The target was human Hikeshi.

Target sequence: MFGCLVAGRLVQTAAQQVAEDKFVFDLPDYESINHVVVFMLGTIPFPEGMGGSVYFSYPDSNGMPVWQLLGFVTNGKPSAIFKISGLKSGEGSQHPFGAMNIVRTPSVAQIGISVELLDSMAQQTPVGNAAVSSVDSFTQFTQKMLDNFYNFASSFAVSQAQMTPSPSEMFIPANVVLKWYENFQRRLAQNPLFW

Starting minibinder sequence: SPIQEEFEKLMEEARELFYEALELYEKGDKEEALRLFRKAAELYEKAAELAKKNNDPESYKRAIRYAEFARRYAELIQRELEK

Here is the predicted structure of the unmutated complex.
Amino acid sequence: MFGCLVAGRLVQTAAQQVAEDKFVFDLPDYESINHVVVFMLGTIPFPEGMGGSVYFSYPDSNGMPVWQLLGFVTNGKPSAIFKISGLKSGEGSQHPFGAMNIVRTPSVAQIGISVELLDSMAQQTPVGNAAVSSVDSFTQFTQKMLDNFYNFASSFAVSQAQMTPSPSEMFIPANVVLKWYENFQRRLAQNPLFW
Amino acid sequence: SPIQEEFEKLMEEARELFYEALELYEKGDKEEALRLFRKAAELYEKAAELAKKNNDPESYKRAIRYAEFARRYAELIQRELEK
């Protein structure tokens, strides 16, 4: 139903469904993650009048989960980019226990998606700084996302000798994906705002 | 308690039907998915009645929420089938 993408990593498409209306992705080594993309896989839409509230959860200095509302996905906006770097640095880690900064629980965070009524979602306020905020951050995220797309797409490339012909199937040569990737990468490096 | 045990049984049965309905919908079997979403909603509503009798407002709210969720999927699928 949902996908979760971190630039430079494989796409996650197997959310853990923890309730009829709740889905979770694990984010190992979350301290190295600056942005996360959440998107709908497209085969099962939200029911009419409903959408998804997207949360970020990380272990606090005591190992207890802290959940923060990042924003929303809907049938009309089926993907969103969230900045999480500012959310993991400030709130609970520096004051009572931050000066003694001790080895913490495993560095695994979570993305949670809760299916809710759109009217209920309209009354919620996401945490500040979760929106994509700067061109430099967006450019870095886009670079890592393009690397992930290329690695994913190229893992499905087949040689002509390995193909089983089907009259109704169409194939894209793998080098087309590489050419597009190199071209896009070069344009971003020359002008981060060309898009 | 017997009421609580019947509530848990209904919630589990409804959950199984709900997940099966999602699987069928994903595969494109819309008519069977519609039937199972409706049945899941009926069982969640029955569970909500038991929770109300048991003076358990949190279980009542959960069962009603899941019943509504299942019925909204049934309504979506019904409109798709009418096209």

Nothing here was measured: all structures and outcomes came from computational prediction.

The first variant made the edit Y66N in the binder's third helix. The starting design had no reliable placement on the target, so Tyr66 had no contacts to assign. The variant was probably a poorer predicted binder and was dropped. It could not be placed reliably either, leaving the difference unexplained.

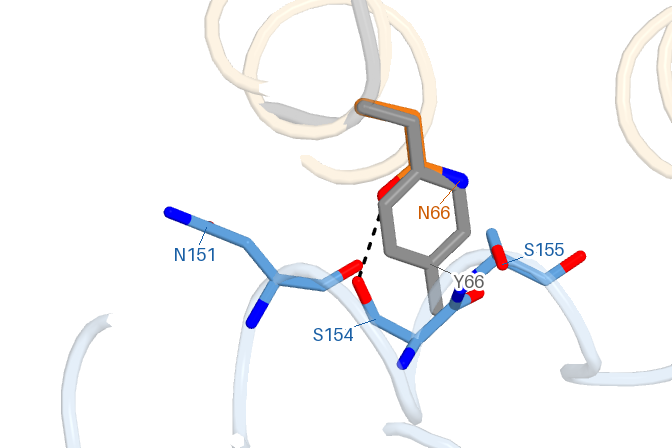
Y66N with the two binders superimposed, showing the old side chain in gray, the new one in orange, and target Asn151, Ser154 and Ser155 in blue. The close-ups each come from a single predicted structure, whose polar contacts are dashed; the text counts only contacts that most of the models share.

R71Q and R72K changed adjacent arginines in helix 3, likewise without assignable partners. This variant was predicted to bind far better and became the running best. The binder now had a defined position, with its Lys72 against target Pro47 and Met50, while its Gln71 made no lasting contact. Lysine's slimmer tip may fit that nonpolar patch better than arginine's broad guanidinium group, although neither edit was tested alone.

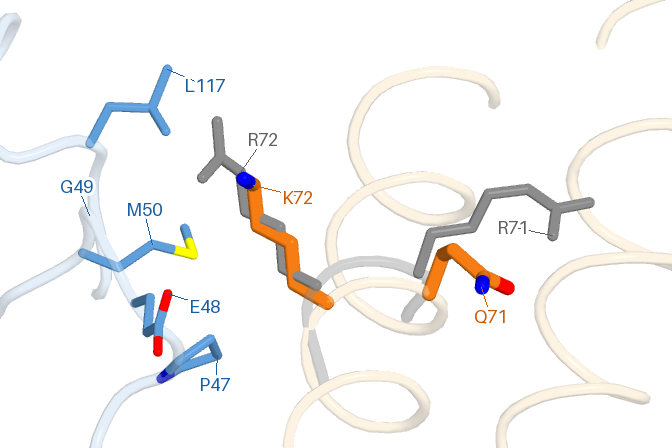
R71Q and R72K, with target Pro47, Glu48, Met50 and Leu117.

E80Q neutralized a helix 3 glutamate that only grazed target Pro45. Predicted binding was about the same, and the edit was not kept. The glutamine had no steady partner, suggesting that this peripheral charge mattered little.

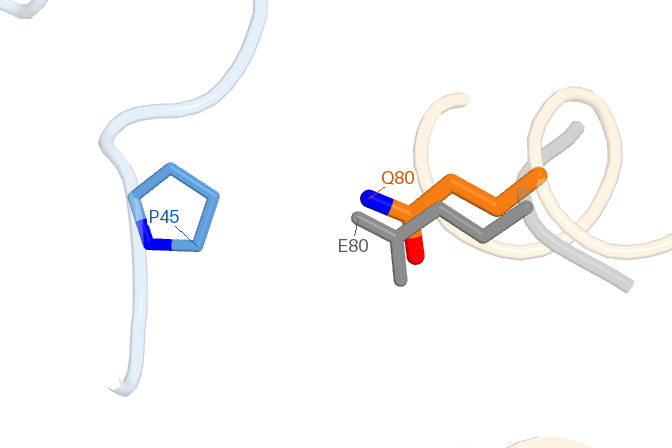
E80Q, with target Pro45.

Y25I and E26Y came together in helix 1. Binder Tyr25 had rested on target Ile44 and Pro45, while binder Glu26 had hydrogen-bonded to target Thr43 and lain against both it and Ile44. The result was a far poorer predicted binder than the running best. It had no dependable placement, perhaps because the shorter isoleucine could not cover the same surface, though the glutamate's replacement may also have contributed.

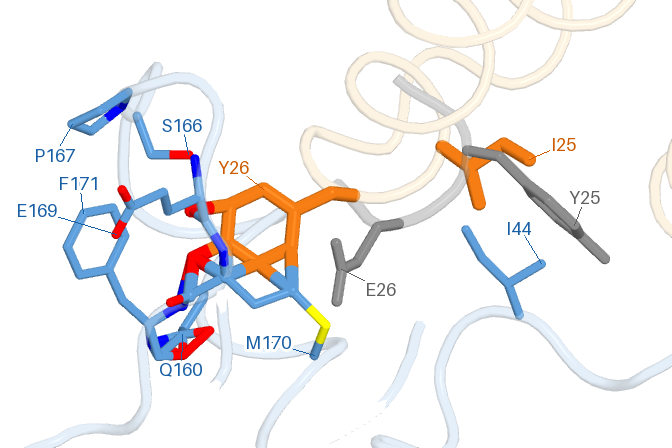
Y25I and E26Y in superimposed binders, with target residues including Ile44, Pro167, Met170 and Phe171.

Q4I in helix 1 and N54L in helix 2 replaced polar residues that had no regular contact with the target. The variant was predicted to bind about as well as the running best, which was retained. Neither new side chain engaged the target, so the added hydrophobicity presumably had nothing to act on.

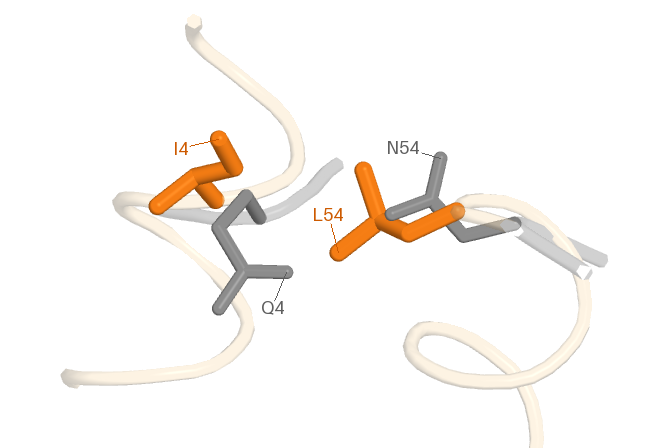
Q4I and N54L, with no target residue near enough to draw.

F69I and R79Y altered helix 3, where Phe69 had nestled among target Glu20, Asp21, Pro47, Met50 and Val115, and binder Arg79 had formed a salt bridge with target Glu48. With both edits, the design was predicted to bind far worse. Its position became uncertain. Losing a broad aromatic surface, a charge pair, or both could account for this.

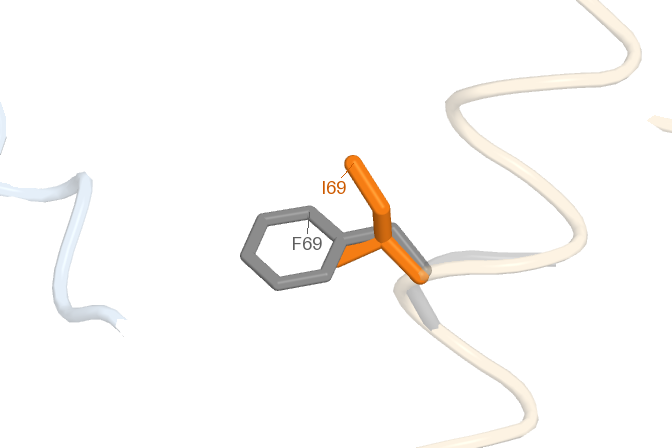
F69I in superimposed binders, with no target residue within drawing range.

M11K replaced a helix 1 methionine with no stable target contact, and L76M replaced a helix 3 leucine lying on target Pro45. A slightly better predicted binder resulted, and both edits were carried forward. Binder Met76 still met that proline, while Lys11 stayed unengaged. The flexible, unbranched methionine may have settled more easily against the ring, but an indirect effect of M11K remained possible.

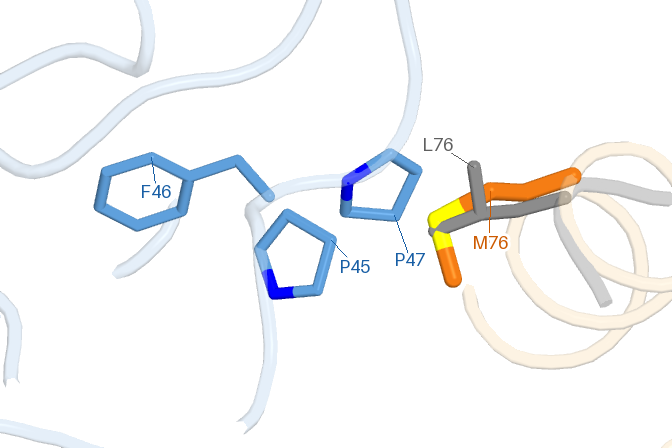
L76M, with target Pro45, Phe46 and Pro47.

The next variant combined Y19K, Y66N and K72V. In binder helix 1, Tyr19 had covered target Gln17, Ala19 and Glu20. In helix 3, Tyr66 had touched target Glu20, and Lys72 had touched target Pro47 and Met50. The combination was predicted to bind far worse. No trustworthy arrangement emerged, plausibly because removing both rings and shortening the lysine sacrificed too much packing.

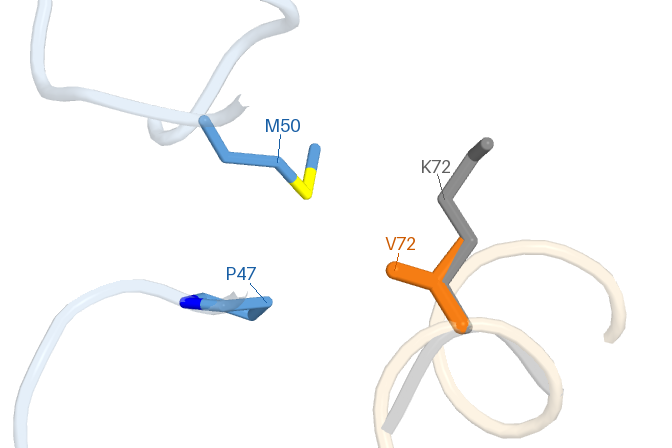
K72V in superimposed binders, with target Pro47 and Met50.

R15S, L22Y, E26Y, Y44R and M76F spanned all three helices. Target Glu20 had accepted a salt bridge from binder Arg15 and a hydrogen bond from binder Tyr44. Binder Leu22, Glu26 and Met76 had lined the target loop from Thr43 to Pro45. This was a far poorer predicted binder.

Each new residue nevertheless kept its predecessor's partners, with Ser15 now hydrogen-bonding to target Glu20 and Arg44 supplying the salt bridge. Elsewhere, binder Tyr66 gained contact with target Asp21, and binder Lys72 with the backbone of target Glu48. However, binder Tyr19 left target Ala19, and target Pro45 lost its packing with binder Tyr25 and its backbone hydrogen bond to binder Tyr73. The new rings may have shifted the fit, though no single edit could be blamed.

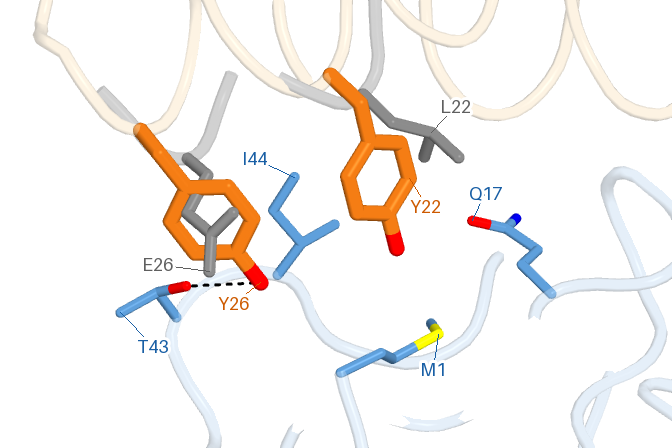
L22Y and E26Y, with target Met1, Gln17, Thr43 and Ile44.

E23R in helix 1 and E68L in helix 3 replaced glutamates lacking steady target partners, while M76I replaced the methionine on target Pro45. Together they were predicted to bind far worse than the running best. Binder Arg23 and Leu68 found no partners, and Ile76 left the proline, merely brushing target Phe46 and Glu48. Isoleucine branches close to the backbone, which may have spoiled the fit.

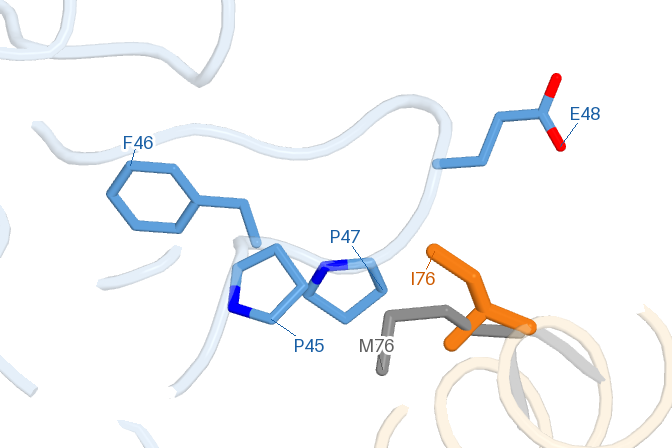
M76I, with target Pro45, Phe46, Pro47 and Glu48.

Another variant joined E23R with K30R and R35E in helix 2 and I64K and E68M in helix 3. None of the old residues had consistently touched the target. It was predicted to bind slightly better and became the running best. Among the new residues only Met68 made contact, against target Leu117. That nonpolar extension was a plausible source of the gain, but could not be separated from the changes in surface charge.

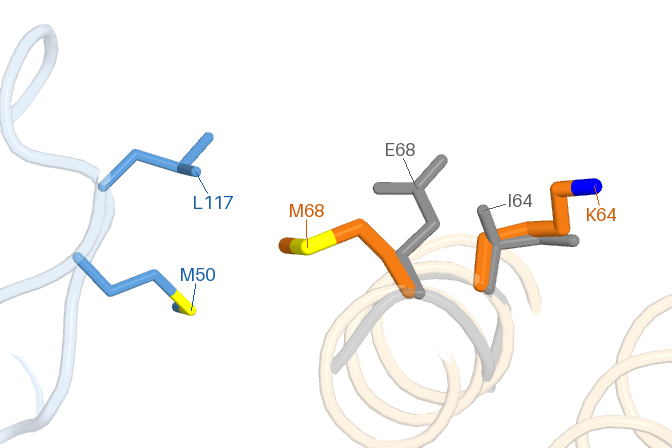
E68M and I64K, with target Met50 and Leu117.

K72Y, made alone, exchanged the lysine lying across target Pro47 and Met50 for an aromatic residue. It gave a far poorer predicted binder. The design no longer settled reliably on the target, suggesting that this site suited a slender, flexible chain and could not accommodate a rigid ring.

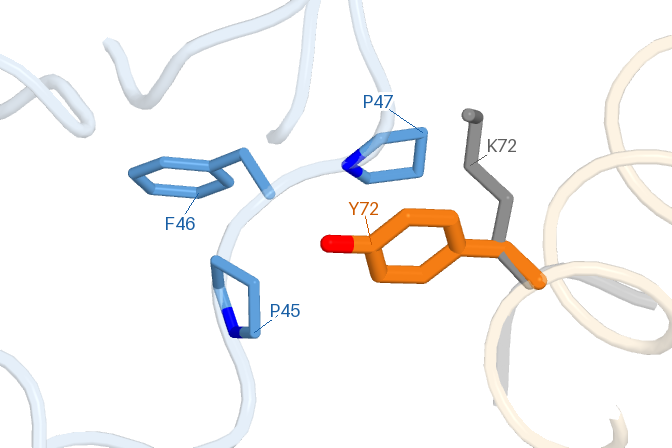
K72Y in superimposed binders, with target Pro45, Phe46 and Pro47.

R38E and N54A changed helix 2 residues without persistent target contacts, and M68L changed the methionine on target Leu117. The variant was a comparable predicted binder and was not adopted. Binder Glu38 and Ala54 remained unengaged, while Leu68 preserved the contact, so either nonpolar chain seemed adequate. With binder Arg23 and Leu68 now each tolerated, M76I became the likeliest cause of the earlier loss involving all three, although the backgrounds differed.

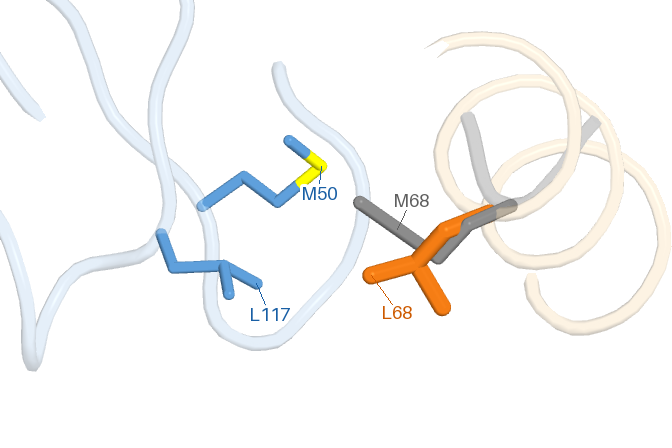
M68L, with target Met50 and Leu117.

E26F and R65S replaced charged residues in helices 1 and 3. Binder Glu26 had hydrogen-bonded to target Thr43. Binder Arg65 had formed a salt bridge with target Asp21 and a hydrogen bond to the backbone of target Val115, while sitting near the like charge of target Lys22. The variant was predicted to bind worse. Binder Phe26 still lay on target Thr43 and Ile44 but lacked the hydrogen bond, and binder Ser65 scarcely reached target Asp21. Binder Lys72 gained contact with target Leu117, while binder Tyr19 lost target Ala19. The missing polar bonds probably outweighed any relief of repulsion.

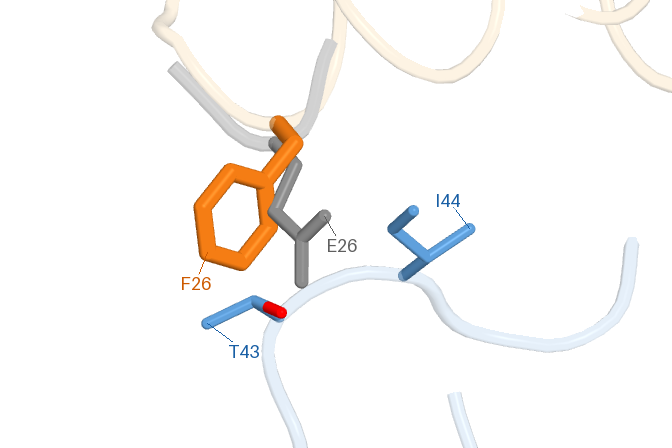
E26F, with target Thr43 and Ile44.

The best design overall carried M11K, E23R, K30R, R35E, I64K, E68M, R71Q, R72K and L76M. It was a far better predicted binder than the start, with a confidently modelled interface.

Final sequence: SPIQEEFEKLKEEARELFYEALRLYEKGDREEALELFRKAAELYEKAAELAKKNNDPESYKRAKRYAMFAQKYAEMIQRELEK

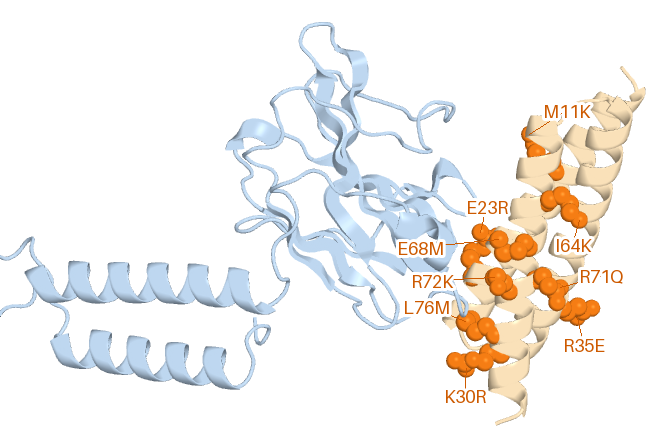
The final complex, with the target in pale blue, the binder in pale orange and side chains differing from the start as orange spheres.

The predictions favored a binder that covered the target's Thr43 to Met50 stretch with close-fitting, largely nonpolar surfaces. Binder Leu22, Tyr25, Phe69 and Tyr73 provided these, alongside a slender lysine at 72 and methionine or leucine at 76. Either of those last two residues at binder position 68 extended the packing to target Leu117. Around target Glu20 and Asp21, the favored design combined aromatic residues (binder Phe18, Tyr19, Tyr44, Tyr66 and Phe69) with positive charges (binder Arg15 and Arg65). It also kept polar links from binder Glu26 to target Thr43 and from binder Arg79 to target Glu48.

The clearest thing to avoid in the binder was tyrosine at 72. Grouped edits also argued, less specifically, against isoleucine at 76, aromatic residues at 26, and stripping away interface rings or salt bridges. Adding hydrophobic residues away from the interface brought no predicted benefit.